A phenylalanine at the very end of the chain marks the binding site on the target, Rhs2d from Pseudomonas. It belongs to a hydrophobic patch bordered by charged, mostly acidic side chains.

The target sequence is: MSKYYTSQFVWKNIDEKRAVRYLCFFDLSSKKYAVQNAEFFYLPINSQRLLEADVNGIELFIDTSPLERCDWFDDLLEAVEDHDLIF

The starting design, a 90-residue minibinder, is: NIYDVNLNSRSEADRSLRLAKRVVKKFEKEGKITKEELDFLKRLKEGMKKILEKFGEESEEYERAKRAIKFLSLVLEVIKEAEKEGKVIN

Backbone model:
């Protein structure tokens, strides 16, 4: 059975030069959130890094469904904080 | 074997880190860890240390490895105390 997700980015500043971007999914069936992957960005901005980050997110999605890969939560902040534990 | 550490691709590294997180959560909830799970965490930490040596400090690979090592080091110390109390299960 195919699954449908909406996606969104969540951002967090790490410090004056660094930010992390979380690729998050919302499962339209279960109504739960997950973070698939986090990507780090450093000033000055590197356009090749941005392309690589998007490629990584797409490859992860295709390689293993978010249902199987991710951990799912009722709350988006909870999903992000859980992802931060090791990532 | 799901406990084989493979850090050669982003997807395999992600799989290993997610498995580690799940092992740790199981340990926290149940107070038990198998020898196989413990060996996996140790091998993963060593693998991440090699990532630090291989990549520059501004790379994403280095940052992810550094964060993983910090987490695994903390967890392995907690598990070391559990071993003294007989909580590791073969």
């Amino acid at each position: 059975m195919s699954k449908y997700y909406t996606s969104q980015f969540v951002w967090k500043n790490i410090d004056e030069k660094r930010a992390v971007r979380y690729l998050c999914f919302f499962d339209l069936s279960s109504k739960k959130y997950a973070v698939q992957n986090a990507e780090f960005f450093y000033l000055p901005i590197n356009s090749q890094r941005l392309l690589e980050a998007d490629v990584n997110g797409i490859e992860l999605f295709i390689d293993t469904s978010p249902l199987e890969r991710c951990d799912w939560f009722d709350d988006l902040l909870e999903a992000v904080e859980d992802h931060d534990l090791i990532f | 074997n799901i406990y084989d550490v493979n850090l050669n691709s982003r997807s395999e590294a992600d799989r290993s880190l997610r498995l580690a997180k799940r092992v740790v959560k199981k340990f926290e909830k149940e107070g038990k860890i198998t020898k196989e799970e413990l060996d996996f965490l140790k091998r993963l930490k060593e693998g991440m240390k090699k990532i630090l040596e291989k990549f520059g400090e501004e790379s994403e690979e280095y940052e992810r490895a550094k964060r993983a090592i910090k987490f695994l080091s903390l967890v392995l110390e907690v598990i070391k105390e559990a071993e003294k109390e007989g909580k590791v299960i073969n």

Every structure and every change in binding described here is a computer prediction, with nothing measured. Mutations are always in the binder, and each trial is built on and compared with the running best.

What happens with Glu60Asn, in the binder's third helix, where the glutamate forms a salt bridge with target Arg49 but lies near target Glu39? The modelled interface improves greatly, and this design becomes the running best. Asn60 hydrogen bonds to both residues and to the backbone of target Phe40. A neutral amide probably suits this spot because it can engage an acid and a base while repelling neither.

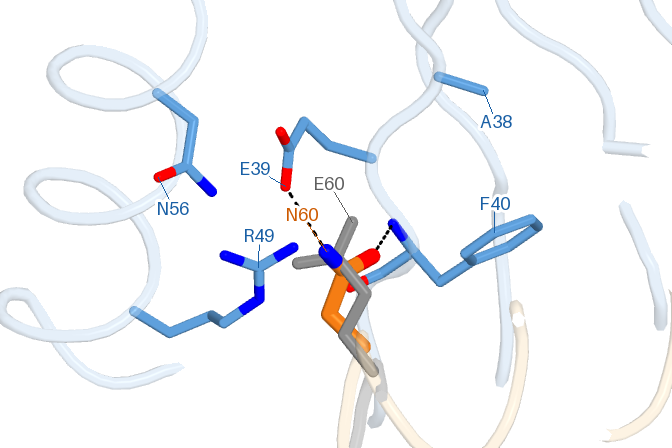
Glu60Asn, with the old side chain gray, the new one orange, and target residues including Glu39, Phe40 and Arg49 blue. Only one of the repeated predictions is pictured each time, with dashes for its possible hydrogen bonds; only those that persist from model to model count as bonds in the text.

What if Asn60Glu trades that hydrogen-bonding amide for the acid again, while Ile89Glu alters a loop residue with no lasting target contact? The modelled interface deteriorates sharply. Glu60 regains the salt bridge to target Arg49, and Glu89 finds no steady partner. Renewed repulsion from target Glu39 is the likely cause, though Glu89 may contribute.

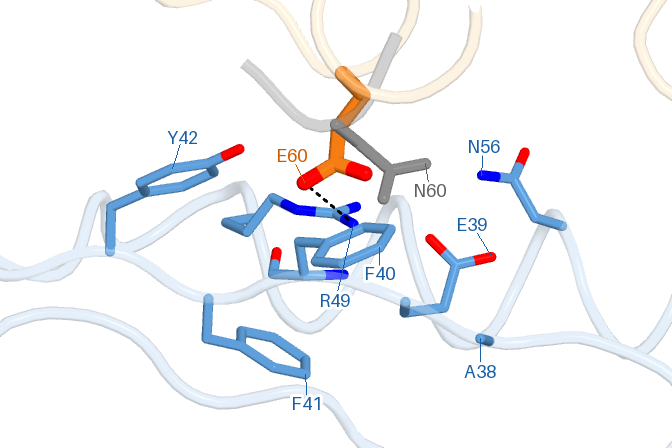
Asn60Glu beside target Glu39, Phe40 and Arg49.

Binder Arg10, in the first helix, pairs with target Glu39, bonds to the Ala38 backbone and touches Leu60, while binder Arg67, in the third, lies against target Phe40 and Phe87. How do Arg10Pro and Arg67Lys fare together? The modelled interface deteriorates. Lys67 keeps both phenylalanines and adds a salt bridge to target Asp84, but Pro10 only grazes Leu60, so the loss plausibly comes from position 10.

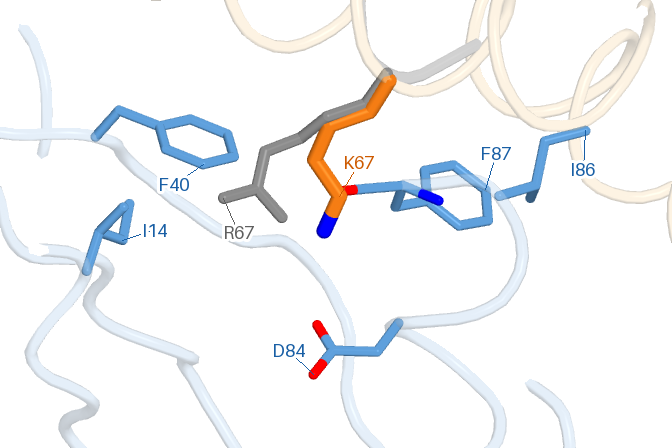
Arg67Lys with target Phe40, Asp84 and Phe87.

What does Glu61His do in the third helix, where the glutamate sits near the like charge of target Glu52? It makes the modelled interface deteriorate. His61 has no stable target contact, and binder Arg10 loses its bond to the backbone of target Ala38. The local contacts do not explain the result.

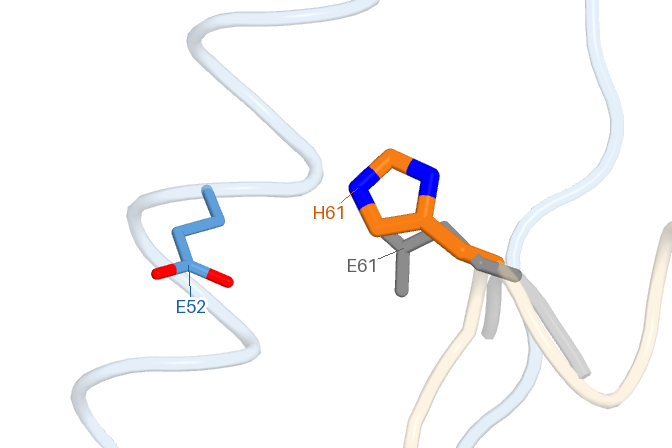
Glu61His near target Glu52.

How does Arg67Trp fare, putting an aromatic ring where arginine rests on target Phe40 and Phe87? The modelled interface deteriorates badly. Trp67 touches target Ile14 and Phe40 but leaves Phe87, which suggests that a long, flexible side chain spans the phenylalanines better than a rigid ring.

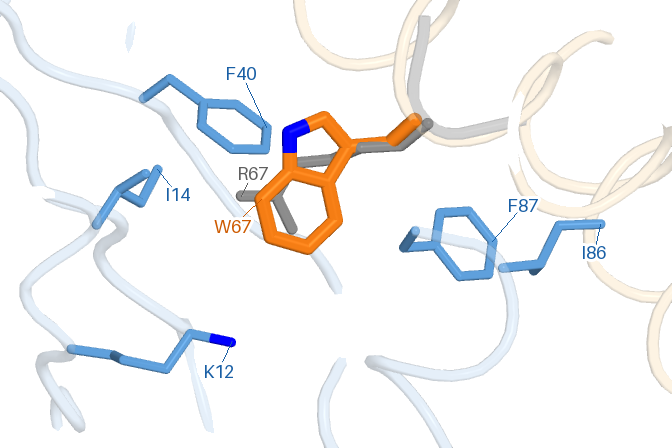
Arg67Trp among target Ile14, Phe40 and Phe87.

And if Arg67Trp comes with Lys21His, replacing a first-helix lysine that forms salt bridges with target Asp71 and Asp82? Again the modelled interface deteriorates steeply. His21 bonds to the Asp82 backbone and touches target Leu85 and Ile86, while Trp67 keeps only Phe87. The lost salt bridges and the tryptophan's incomplete fit probably both count.

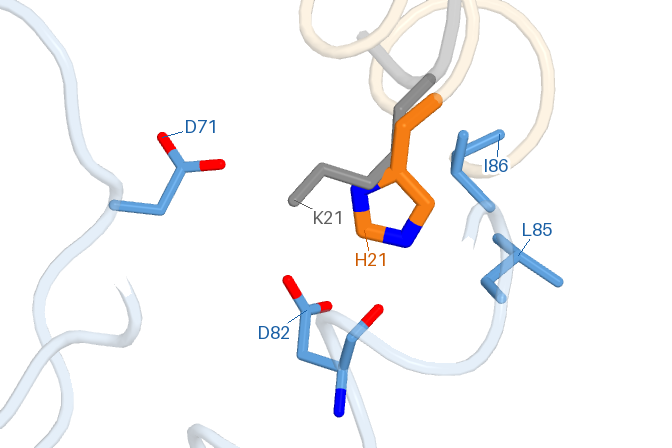
Lys21His with target Asp71, Asp82, Leu85 and Ile86.

What comes of pairing Asn60Glu, at the amide bonded to target Glu39 and Arg49, with Ala68Val, at a third-helix alanine that brushes target Ile86? The modelled interface deteriorates. Val68 still only brushes Ile86, and binder Glu63 loses hold of target Phe40 and Tyr42. Glu60 once more puts an acid beside Glu39, the likeliest culprit.

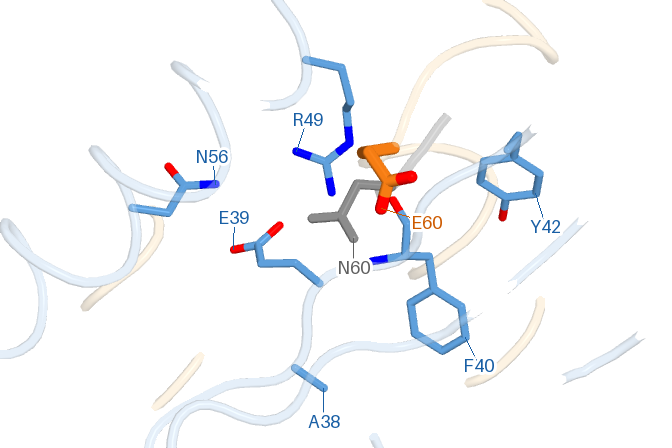
Asn60Glu with target Glu39, Phe40, Tyr42 and Arg49.

Binder Asp14, in the first helix, makes a salt bridge with target Arg69. What follows from Asp14Trp? The modelled interface deteriorates by a wide margin. Trp14 meets target Asn37, Leu60, His83 and Phe87, but the bridge is gone, and binder Arg10 loses target Ala38, Glu39 and Leu60. The large ring seems to gain its contacts at its neighbour's expense.

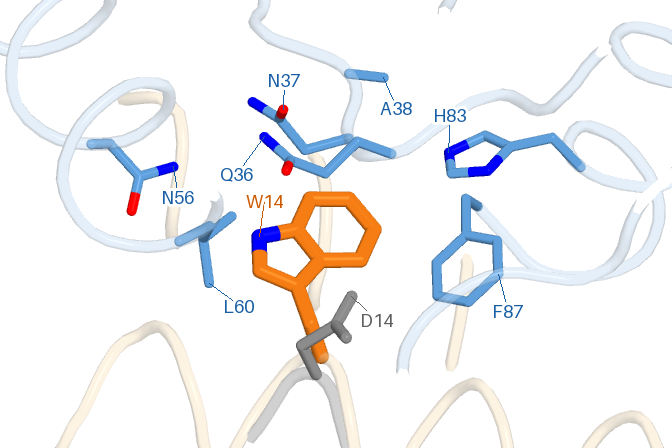
Asp14Trp amid target Asn37, Leu60, His83 and Phe87.

What if Arg10Tyr and Lys21Leu replace the positive charges facing target Glu39, Asp71 and Asp82? The modelled interface deteriorates severely, and the binder settles in a different position. Tyr10 leans on target Phe40 and Leu21 on target Ile86. The missing salt bridges may have helped keep the first helix aligned.

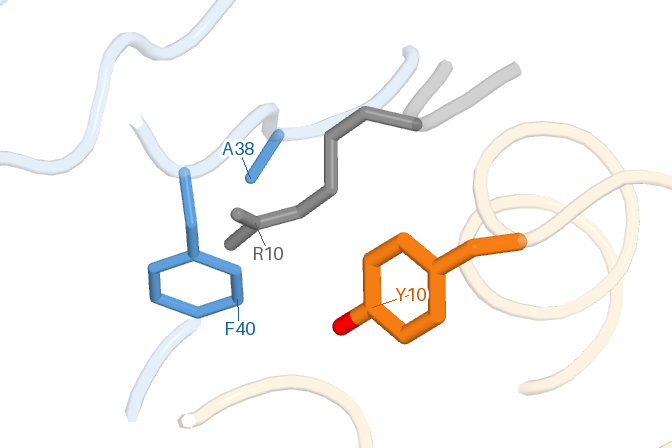
Arg10Tyr near target Ala38 and Phe40, with the old binder laid onto the new pose.

Binder Ser11, in the first helix, hydrogen bonds to target Asp63 and Arg69, and binder Arg64, in the third, touches target Phe40. Where do Ser11Trp and Arg64Tyr lead? Together they make the modelled interface deteriorate greatly. Trp11 lies against target Glu59 and Asp63 without the serine's bonds, and Tyr64 turns to target Phe87. Either ring could be too bulky for its place.

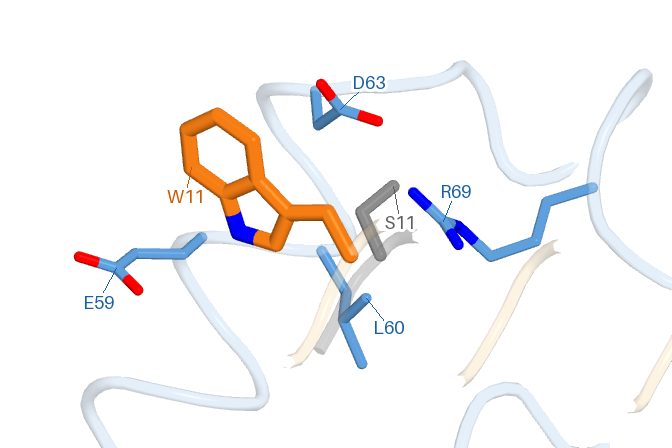
Ser11Trp with target Glu59, Leu60, Asp63 and Arg69.

What is the effect of Lys25Ser, further along the first helix, where the lysine pairs with target Asp82? The modelled interface deteriorates. Ser25 makes no lasting contact, presumably because it has neither the reach nor the charge to hold that acid.

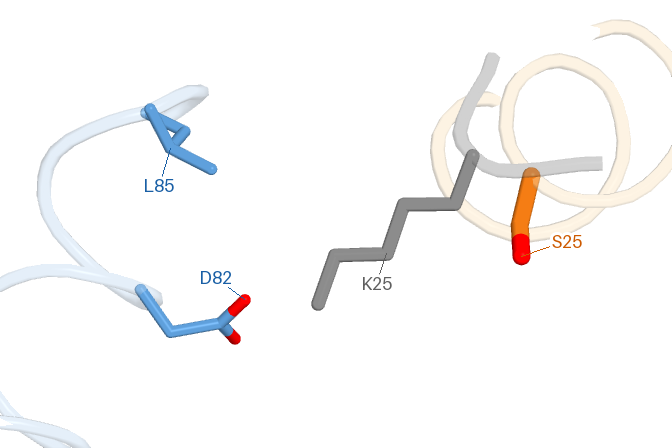
Lys25Ser near target Asp82 and Leu85.

How does the site take Asn60Tyr, a larger neutral residue in place of the amide bonded to target Glu39, Arg49 and the Phe40 backbone? Here the modelled interface deteriorates sharply. Tyr60 rests on Glu39 and Phe40 with none of those hydrogen bonds, and binder Arg10 ends up near the like charge of target Arg49. Neutrality alone appears insufficient without a compact, polar fit.

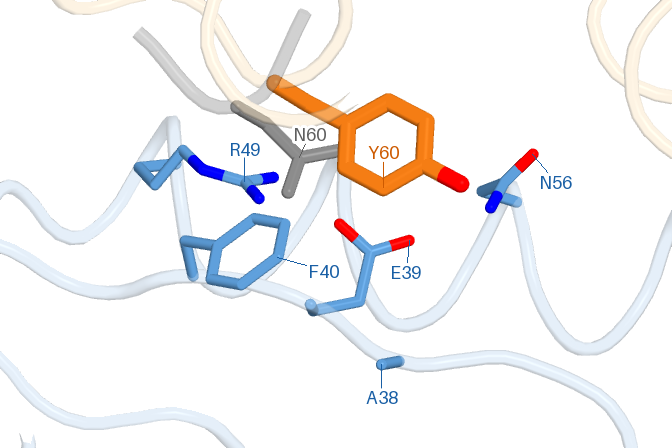
Asn60Tyr beside target Glu39, Phe40 and Arg49.

What about Lys21Gln, which puts an uncharged polar residue where lysine bridges target Asp71 and Asp82? The modelled interface deteriorates. Gln21 hydrogen bonds to Asp82 and touches target Ile86, yet these contacts apparently cannot replace a positive charge between the acids.

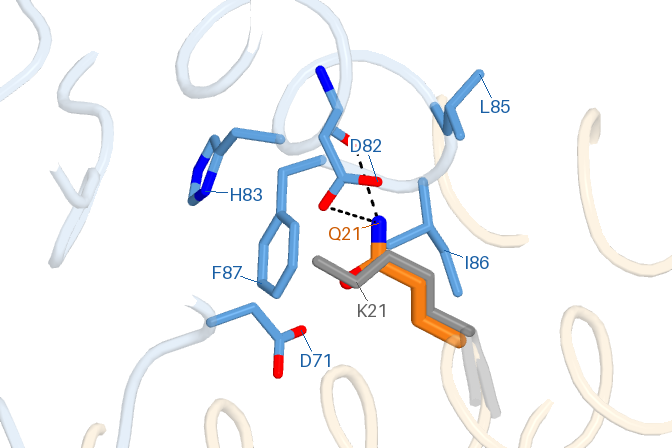
Lys21Gln with target Asp71, Asp82 and Ile86.

What happens when Ser11Pro replaces the serine bonded to target Asp63 and Arg69, and Ser59Thr alters a loop residue that skims target Tyr42? The modelled interface improves, and both mutations join Asn60 in the running best. Pro11 nestles against target Glu59, Leu60 and Asp63 while its backbone bonds to Arg69. Binder Arg15 now pairs with Asp63 and bonds to target Thr64, whereas Thr59 still only skims Tyr42. Proline is often tolerated near the start of a helix and may supply a snug fit here, but neither mutation is tested alone.

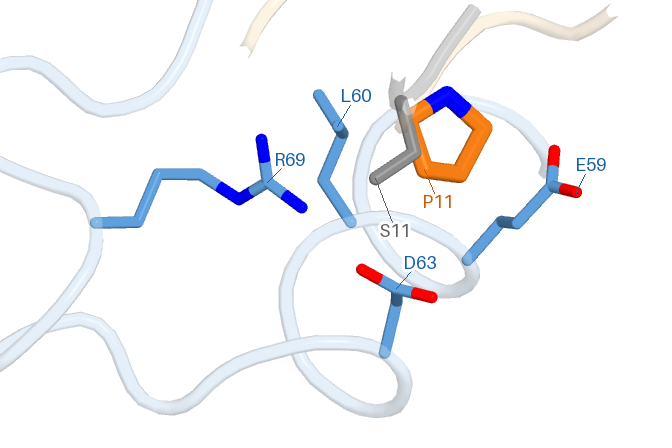
Ser11Pro with target Glu59, Leu60, Asp63 and Arg69.

In this running best, binder Arg67 touches target Phe40 and Phe87 and bonds to the latter's backbone. What does Arg67Val bring? The modelled interface deteriorates. Val67 contacts target Ile86 and Phe87 but loses Phe40 and the hydrogen bond, probably because it is short and nonpolar.

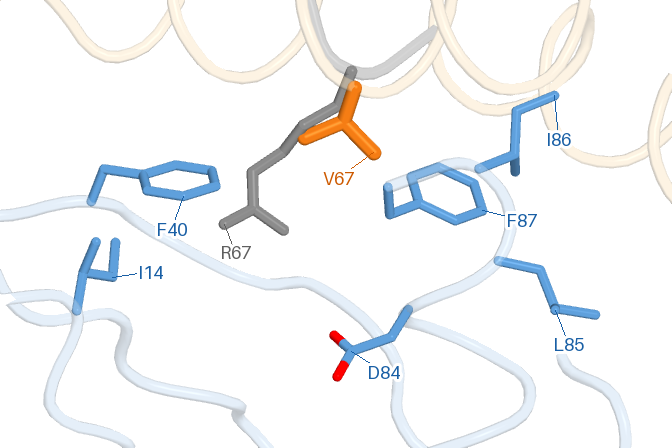
Arg67Val among target Phe40, Ile86 and Phe87.

Binder Asp14 now rests on target Leu60, and binder Glu58, in a loop, pairs with target Lys17 and touches Tyr42. How do Asp14Ala and Glu58Arg play out? The modelled interface deteriorates heavily. Ala14 hardly reaches the target, Arg58 exchanges the old contacts for a bond to the backbone of target Leu43, and binder Arg10 loses target Ala38 and Leu60. Looser packing and the reversed charge may share the blame.

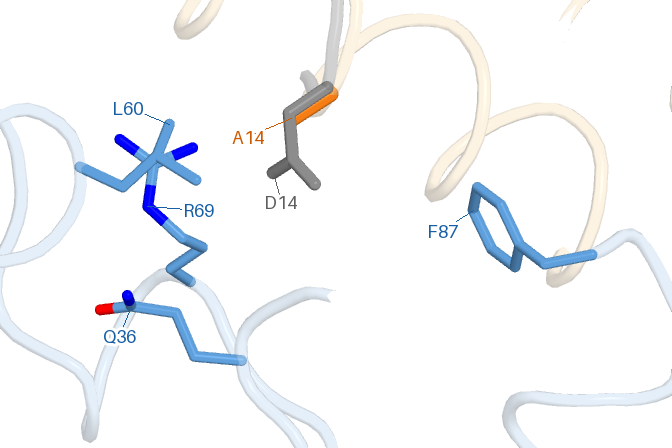
Asp14Ala near target Gln36, Leu60, Arg69 and Phe87.

What if Glu58Asp shortens the acid that meets target Lys17 and Tyr42? The modelled interface is essentially unchanged, and the running best keeps Glu58. Asp58 retains Tyr42 without the salt bridge, suggesting that this bridge adds little.

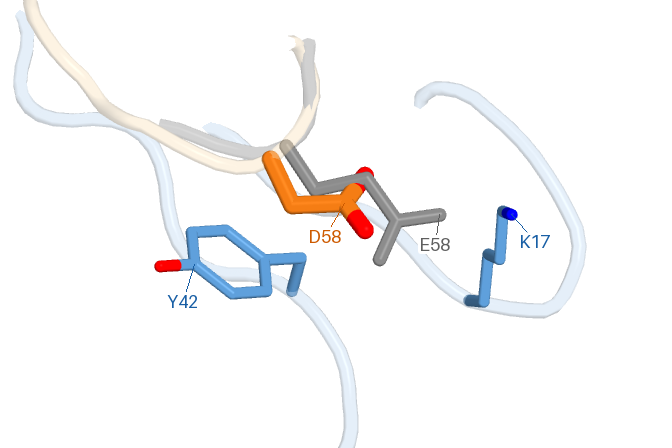
Glu58Asp with target Lys17 and Tyr42.

What results from Ala20Lys, at a first-helix residue just within reach of target Ile86, combined with Arg67Pro, at the arginine spanning target Phe40 and Phe87? The modelled interface deteriorates greatly. Lys20 bonds to the backbones of Ile86 and Phe87, but Pro67 has no steady contact. Besides abandoning the phenylalanines, a proline within the third helix may distort it.

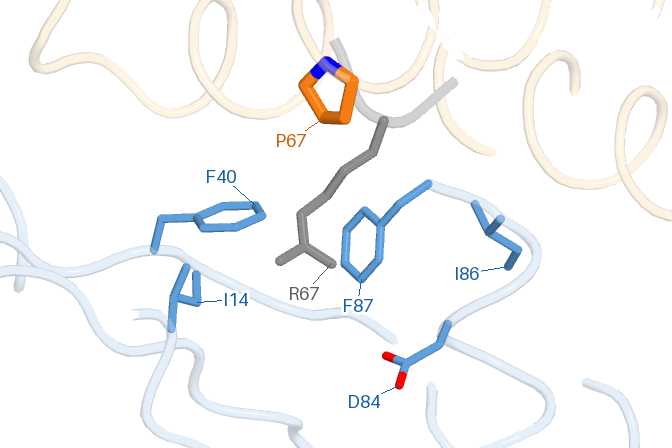
Arg67Pro with target Phe40, Ile86 and Phe87.

How does the design respond to Lys21Ile and Arg67Lys, changing the lysine between target Asp71 and Asp82 and the arginine on target Phe40 and Phe87? Its modelled interface deteriorates steeply. Ile21 touches target Leu85 and Ile86 but forms no salt bridge. Lys67 preserves the arginine's contacts and adds target Asp84, though it approaches the like charge of target Lys12. The lost charge at position 21 is the stronger suspect, given the result with glutamine there.

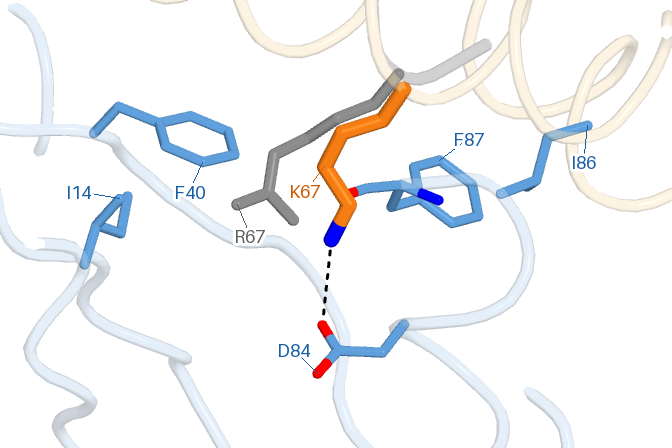
Arg67Lys among target Ile14, Phe40, Asp84 and Phe87.

The best design overall carries Glu60Asn, Ser11Pro and Ser59Thr. Its modelled interface is greatly improved over the start and is predicted with confidence.

Its sequence is: NIYDVNLNSRPEADRSLRLAKRVVKKFEKEGKITKEELDFLKRLKEGMKKILEKFGEETNEYERAKRAIKFLSLVLEVIKEAEKEGKVIN

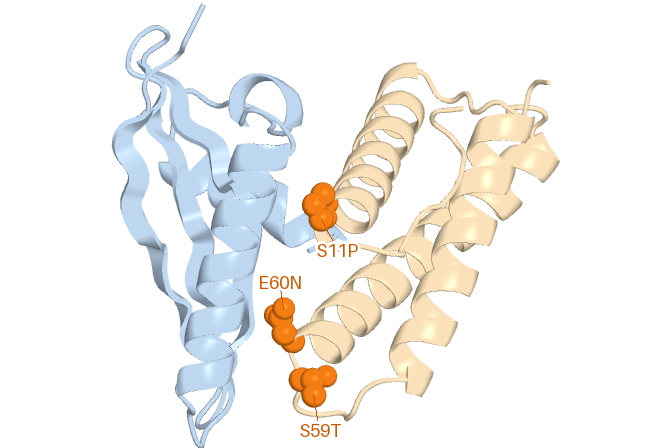
The final complex, with the target pale blue, the binder pale orange and the side chains that differ from the start as orange spheres.

Against this target, the predictions favor a first helix that offers long, positive side chains to the acids: binder Arg10 to target Glu39, Lys21 to Asp71 and Asp82, and Lys25 to Asp82. They also favor keeping binder Asp14 and placing a compact proline at 11, at least alongside Thr59. Binder Leu17, Arg18 and Phe71 cover the target's hydrophobic tail, although no trial tests them.

In the binder's third helix, the predictions favor a small neutral amide at 60, between target Glu39 and Arg49, a retained glutamate at 61, and an arginine at 67 that spans target Phe40 and Phe87. The nearby loop accepts either acid at 58. The changes to avoid, by these predictions, are an acid at 60, large rings at 14, 60 or 67, short side chains at 67, and trading the first helix's positive charges for uncharged contacts.